# Cysteine dioxygenase and a small strand-rich binder

The target is cysteine dioxygenase from Gammaproteobacteria; the sequence may be one domain of it.

Target sequence: MSGVSKLLYRFTAGRPCRLIHRHKNERYLERYWLGRVFGVTAYLHRFVARDADDWVHDHPWGWSVAIVLTGRYQEERLKWFDPAVGWTSVFRVLRAGRINIIRGQDFHRITDCQPETWTLFIHGPRRKGWGFLEKSEAVVCYYQPYDTAVSHQWHTRVPTGRNADRAPLPRAA

Starting binder sequence: GKYPLTHGGRELEMTTKILEQLIKALEENPDKESFEAHVSDYDEEEEAYIVYTLIIKKSQMKALYKQAKKLLKQSKKDQ

Every structure and every outcome below is computed; none of it has been measured in an assay, and whether any of these designs really binds is unknown.

## Strands three and four of the binder

What happens with tryptophan in place of Glu47, at the start of the binder's fourth strand? Computed binding stays level, so the starting design remains the template. The mutation trades a negative charge for a large aromatic ring. The model finds no dependable placement on the target for either version, so there are no contacts to explain the result.

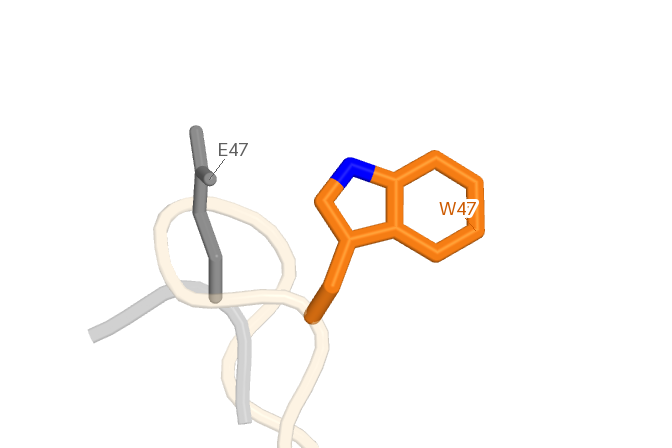
Tryptophan in place of Glu47, with the old side chain gray and the new one orange; no target residue, which would be blue, is close enough to be drawn. Here and below, any dashes link polar atoms that lie close in one sampled model; the text counts only contacts that most of the models share.

What if two mutations come together: tryptophan in place of Glu36 on the binder's third strand, and serine in place of Val51 on its fourth? Computed binding goes down, and the template is unchanged. Serine is smaller and more polar than valine, while tryptophan is bulkier than glutamate and uncharged. Without a reliable pose before or after, the loss can't be assigned to either one.

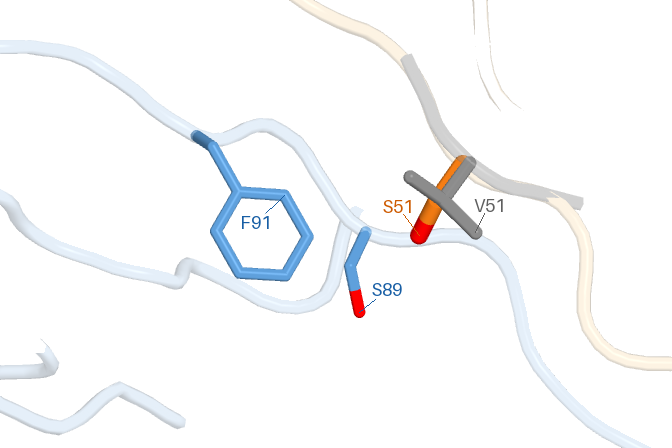
Serine in place of Val51, shown with target residues Ser89 and Phe91.

Can the same two strands take more bulk, with tyrosine in place of Glu36 and leucine in place of Thr53? Computed binding goes down again, and neither mutation is kept. Both new side chains are larger than the old ones, and leucine also gives up threonine's hydroxyl. The poses are too uncertain to show which change matters, or whether both do.

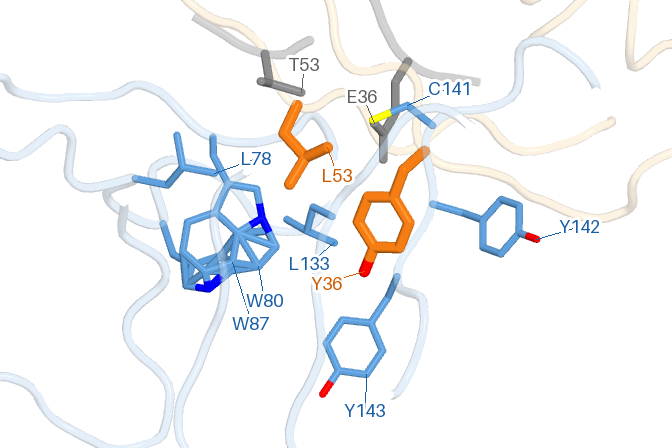
Leucine in place of Thr53 and tyrosine in place of Glu36, with the old binder laid onto the new pose, near target residues including Trp80, Trp87 and Tyr142.

How does Thr53 respond on its own, with aspartate in its place? Computed binding goes down, and threonine stays in the template. The two side chains are similar in size, so the main difference is the added negative charge. That charge may be what this part of strand four tolerates poorly, though no trustworthy contacts are available to confirm it.

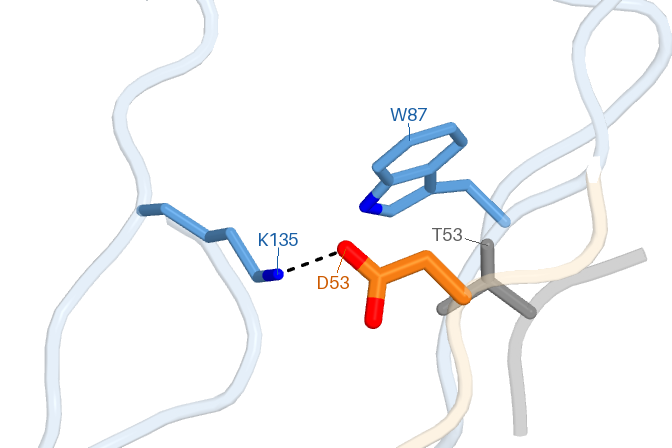
Aspartate in place of Thr53, shown with target residues Trp87 and Lys135.

## Along strand four and the loop before strand three

What do glutamate in place of Lys32, in the loop leading to strand three, and asparagine in place of Tyr52, on strand four, do as a pair? Computed binding is essentially unchanged, so the template keeps Lys32 and Tyr52. The first mutation reverses a charge; the second replaces an aromatic ring with a small polar group. An even result from a pair can hide two opposing effects, and the unsettled poses can't rule that out.

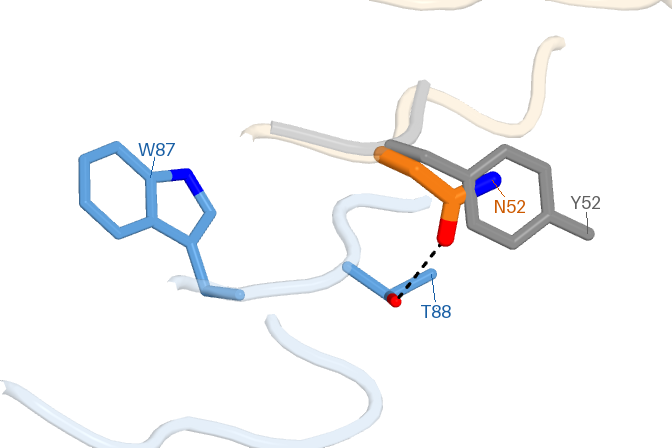
Asparagine in place of Tyr52, shown with target residues Trp87 and Thr88.

Does Thr53 need its hydroxyl, or will valine in its place do? Computed binding holds steady, and the template keeps threonine. Valine has nearly the same size and shape but is purely hydrophobic. The likely lesson is that the hydroxyl is not essential here, although neither version has a pose firm enough to show its contacts.

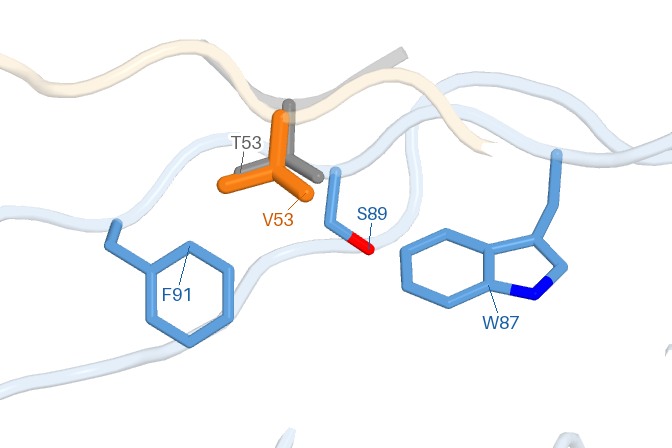
Valine in place of Thr53, with the old binder laid onto the new pose, near target residues Trp87, Ser89 and Phe91.

Returning to Glu47, how does tyrosine in its place compare? There is no real change in computed binding, and the glutamate remains. Like tryptophan, tyrosine replaces the negative charge with an aromatic ring, and like tryptophan it neither helps nor hurts. Both comparisons lack a settled pose, so they say little about what Glu47 does at the interface.

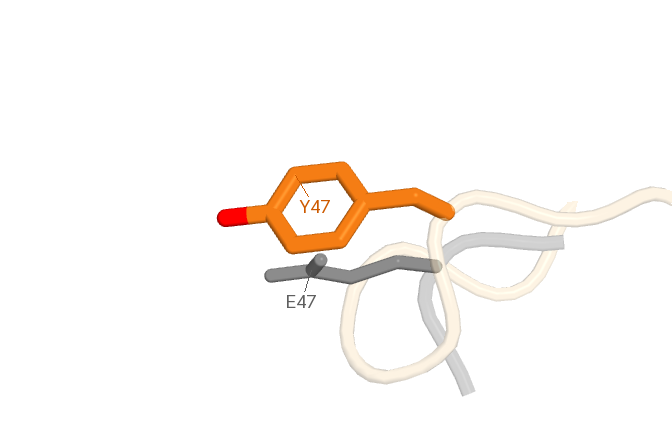
Tyrosine in place of Glu47; no target residue is close enough to be drawn.

What follows from arginine in place of Ser34, on strand three, together with tyrosine in place of Ala48, on strand four? Computed binding goes down, and both mutations are dropped. Each puts a much larger side chain where a small one was, and arginine adds a positive charge. Crowding is a possible cause, but no reliable contacts support it, and the two effects can't be separated.

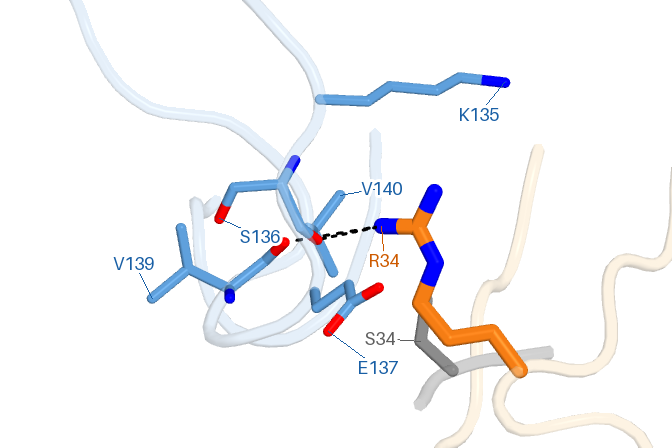
Arginine in place of Ser34, shown with target residues including Lys135, Glu137 and Val139.

## The centre of strand four and the loop leading into it

What does histidine do in place of Tyr52? Computed binding goes up, and His52 enters the template. The model now offers a pose it can stand behind, in which the binder's His52 makes a hydrogen bond to the target's Thr88 and also rests against it. Histidine is smaller than tyrosine and still polar, which may suit this spot beside a threonine. Tyr52's own contacts were never resolved, so the comparison is incomplete.

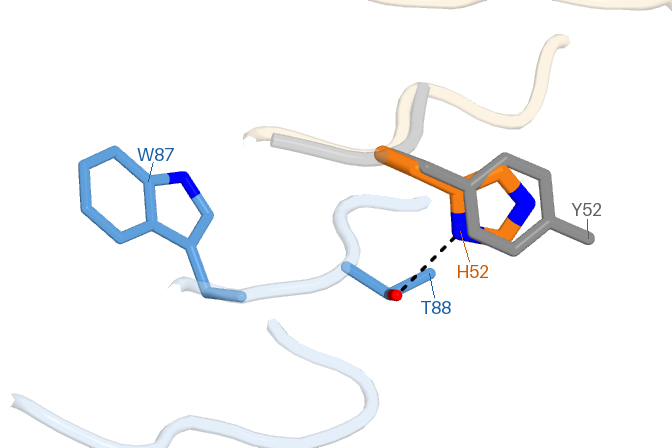
Histidine in place of Tyr52, shown with target residues Trp87 and Thr88.

What happens when tryptophan replaces Glu46, in the loop before strand four, and glutamine replaces Val51? Computed binding goes down, and the dependable pose is lost; the template keeps both original residues. In the template, Glu46 forms a salt bridge with the target's Arg92, and its backbone hydrogen-bonds to the same residue. Val51 pairs backbone to backbone with the target's Ser89 and packs against Phe91. Tryptophan has no charge to offer Arg92, and glutamine is more polar than valine beside Phe91, so either mutation, or both, could contribute.

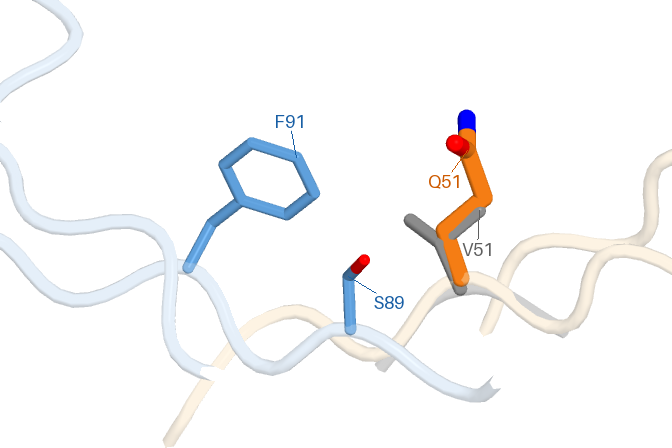
Glutamine in place of Val51, shown with target residues Ser89 and Phe91.

## Strands one and two, and the far half of strand four

Can isoleucine in place of both Thr6, on strand one, and Leu12, on strand two, matter to binding? Computed binding goes up, and both isoleucines join the template. Neither position has a lasting contact with the target before or after. The visible gain is elsewhere: the binder's Glu36 now lies against the target's Val139. An indirect effect through the binder's own fold is possible, but the contacts don't establish it, and the two mutations share the credit.

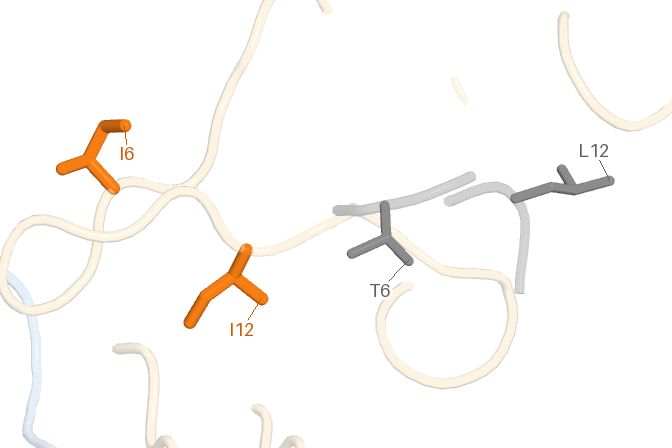
Isoleucine in place of Thr6 and of Leu12, with the old binder laid onto the new pose; no target residue is close enough to be drawn.

With a pose now available, what does tyrosine do in place of Thr53? Computed binding barely moves, and threonine stays. Thr53 pairs with the target's Trp87 backbone to backbone, makes a further hydrogen bond to it and packs against it. Tyr53 keeps the pairing and the packing but loses the extra hydrogen bond, and Glu36 loses its contact with Val139. The retained contacts with Trp87 may be enough to hold binding level.

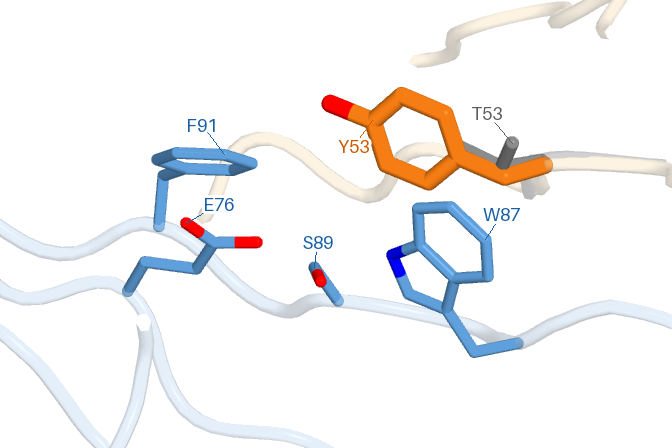
Tyrosine in place of Thr53, shown with target residues Glu76, Trp87, Ser89 and Phe91.

Is methionine a fair substitute for Ile55, further along strand four? Computed binding goes down, and isoleucine is retained. Ile55 pairs through its backbone with the target's Val85 and packs against Val85, Gly86, Trp87 and Val139. Met55 keeps the pairing but packs only on Trp87 and Val140, and the whole pose shifts. The binder's Lys57 gains a hydrogen bond to the backbone of the target's Ala138, while Glu36 loses Val139. Methionine's longer, more flexible chain probably fills this hydrophobic patch less well.

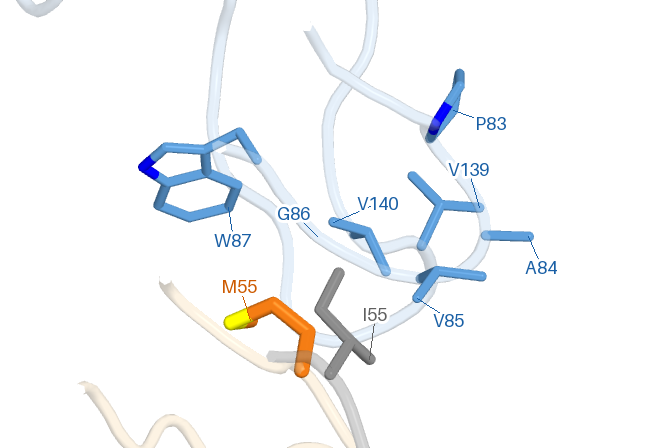
Methionine in place of Ile55, shown with target residues including Val85, Gly86, Trp87 and Val139.

## Loops and strands together

What if phenylalanine replaces His52 while arginine replaces Lys32? Computed binding goes down, and the template keeps His52 and Lys32. Phe52 still packs against the target's Thr88 but can't make the hydrogen bond that His52 makes, a likely part of the loss. Lys32 only grazes the target's Glu137 and Val139, and Arg32 has no steady contact at all. Leu54 gains packing on Val85, yet the prediction still falls.

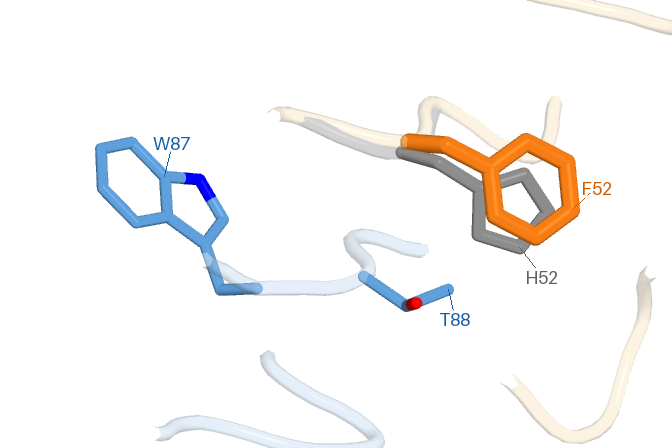
Phenylalanine in place of His52, shown with target residues Trp87 and Thr88.

How does the binder take tyrosine in place of Gly8, in a loop, along with serine in place of Lys32? Computed binding goes down, and neither mutation is carried forward. Position 8 has no steady target contact with either residue. Serine is too short to keep lysine's light touch on Glu137 and Val139, though the binder's Ser34 gains a hydrogen bond to the backbone of Ala138. These contacts don't settle which mutation does the harm.

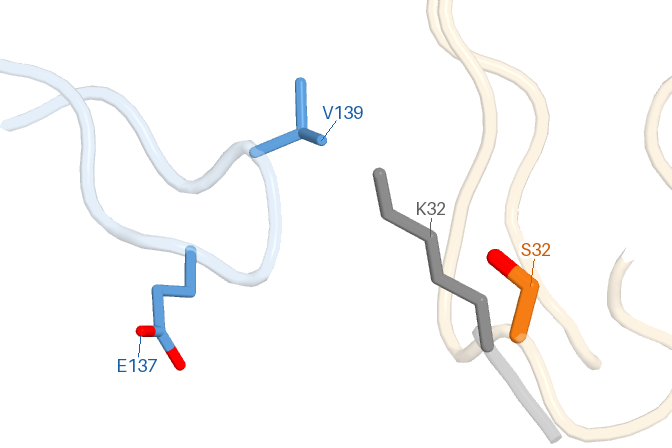
Serine in place of Lys32, shown with target residues Glu137 and Val139.

What becomes of the interface with glycine in place of His7, on strand one, and proline in place of Val51? Computed binding drops sharply, the credible pose disappears, and the template stands. His7 has no steady target contact at this stage, whereas Val51 pairs with Ser89 and packs on Phe91. Proline is poorly suited to backbone pairing between strands, so it is the likelier culprit, but the paired glycine leaves that unproven.

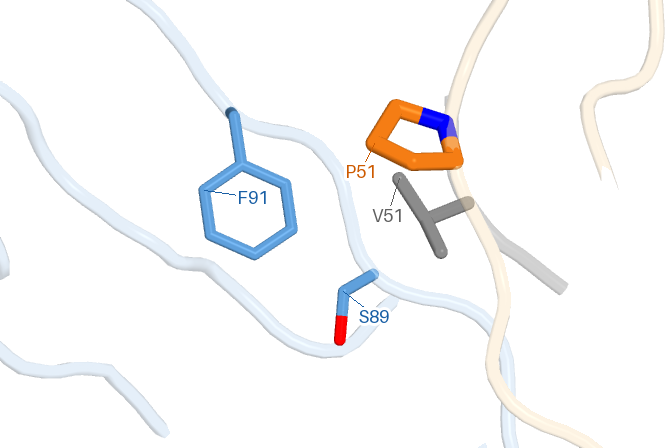
Proline in place of Val51, laid onto the earlier design's pose, with target residues Ser89 and Phe91.

Can glycine in place of Asp31, in the loop before strand three, affect an interface it doesn't reach? Computed binding rises by a large margin, and Gly31 enters the template. Neither residue touches the target steadily, but strands one and two now do: His7 packs on Val85, while Arg10 and Ile12 pack on Trp80. Ile55 gives up its packing on Trp87. Glycine's flexibility may let the loop settle differently and bring those strands closer, though the contacts show only the result.

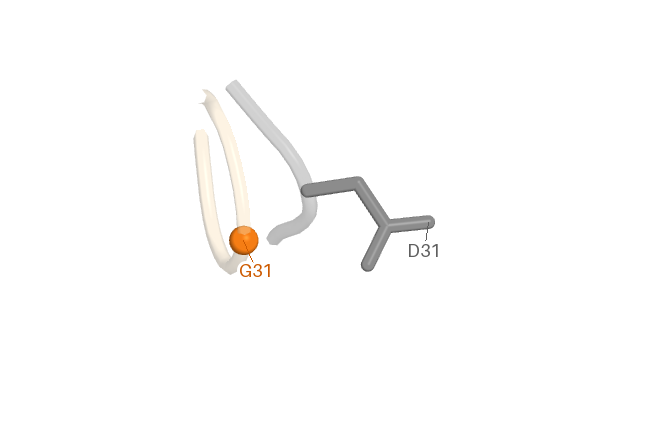
Glycine in place of Asp31, with the old binder laid onto the new pose; no target residue is close enough to be drawn.

## The finished binder

The last template is the overall best, with computed binding far above that of the starting design. It carries Ile6, Ile12, Gly31 and His52.

Final binder sequence: GKYPLIHGGREIEMTTKILEQLIKALEENPGKESFEAHVSDYDEEEEAYIVHTLIIKKSQMKALYKQAKKLLKQSKKDQ

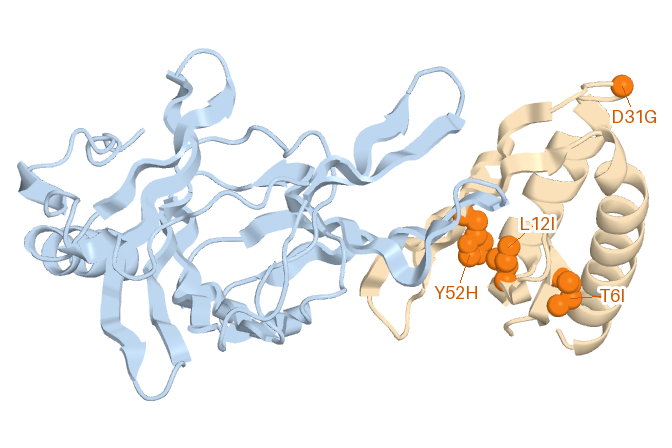
The whole final complex, with the target pale blue, the binder pale orange and the side chains that differ from the start as orange spheres.

## What this target wants from a binder

The predictions favor a binder strand that pairs with the target's own strand from Val85 to Phe91. Binder residues 49, 51, 53 and 55 carry that pairing. Position 51 appears to want a hydrophobic side chain such as valine: serine, glutamine and proline all accompany losses, though always beside a second mutation. Position 55 favors isoleucine over methionine. Position 53 is more forgiving, accepting threonine, valine or tyrosine but not aspartate.

Position 52 does best with histidine, which can both hydrogen-bond to and pack on Thr88. At the strand's near end, negative charge suits the target's arginines: Glu46 meets Arg92, and Glu47 meets Arg98 in the final model. Glu47 looks less critical, since aromatic replacements cost nothing in the starting design, where no pose was reliable.

Strands one and two add a second patch, with His7 on Val85 and Arg10 and Ile12 on Trp80. The predictions also favor a flexible glycine at position 31, a reminder that a residue far from the target can still shape the interface. What to avoid, on this evidence, is a charge at position 53, a poor pairing residue within strand four, and, more tentatively, added bulk at positions 34, 36 and 48.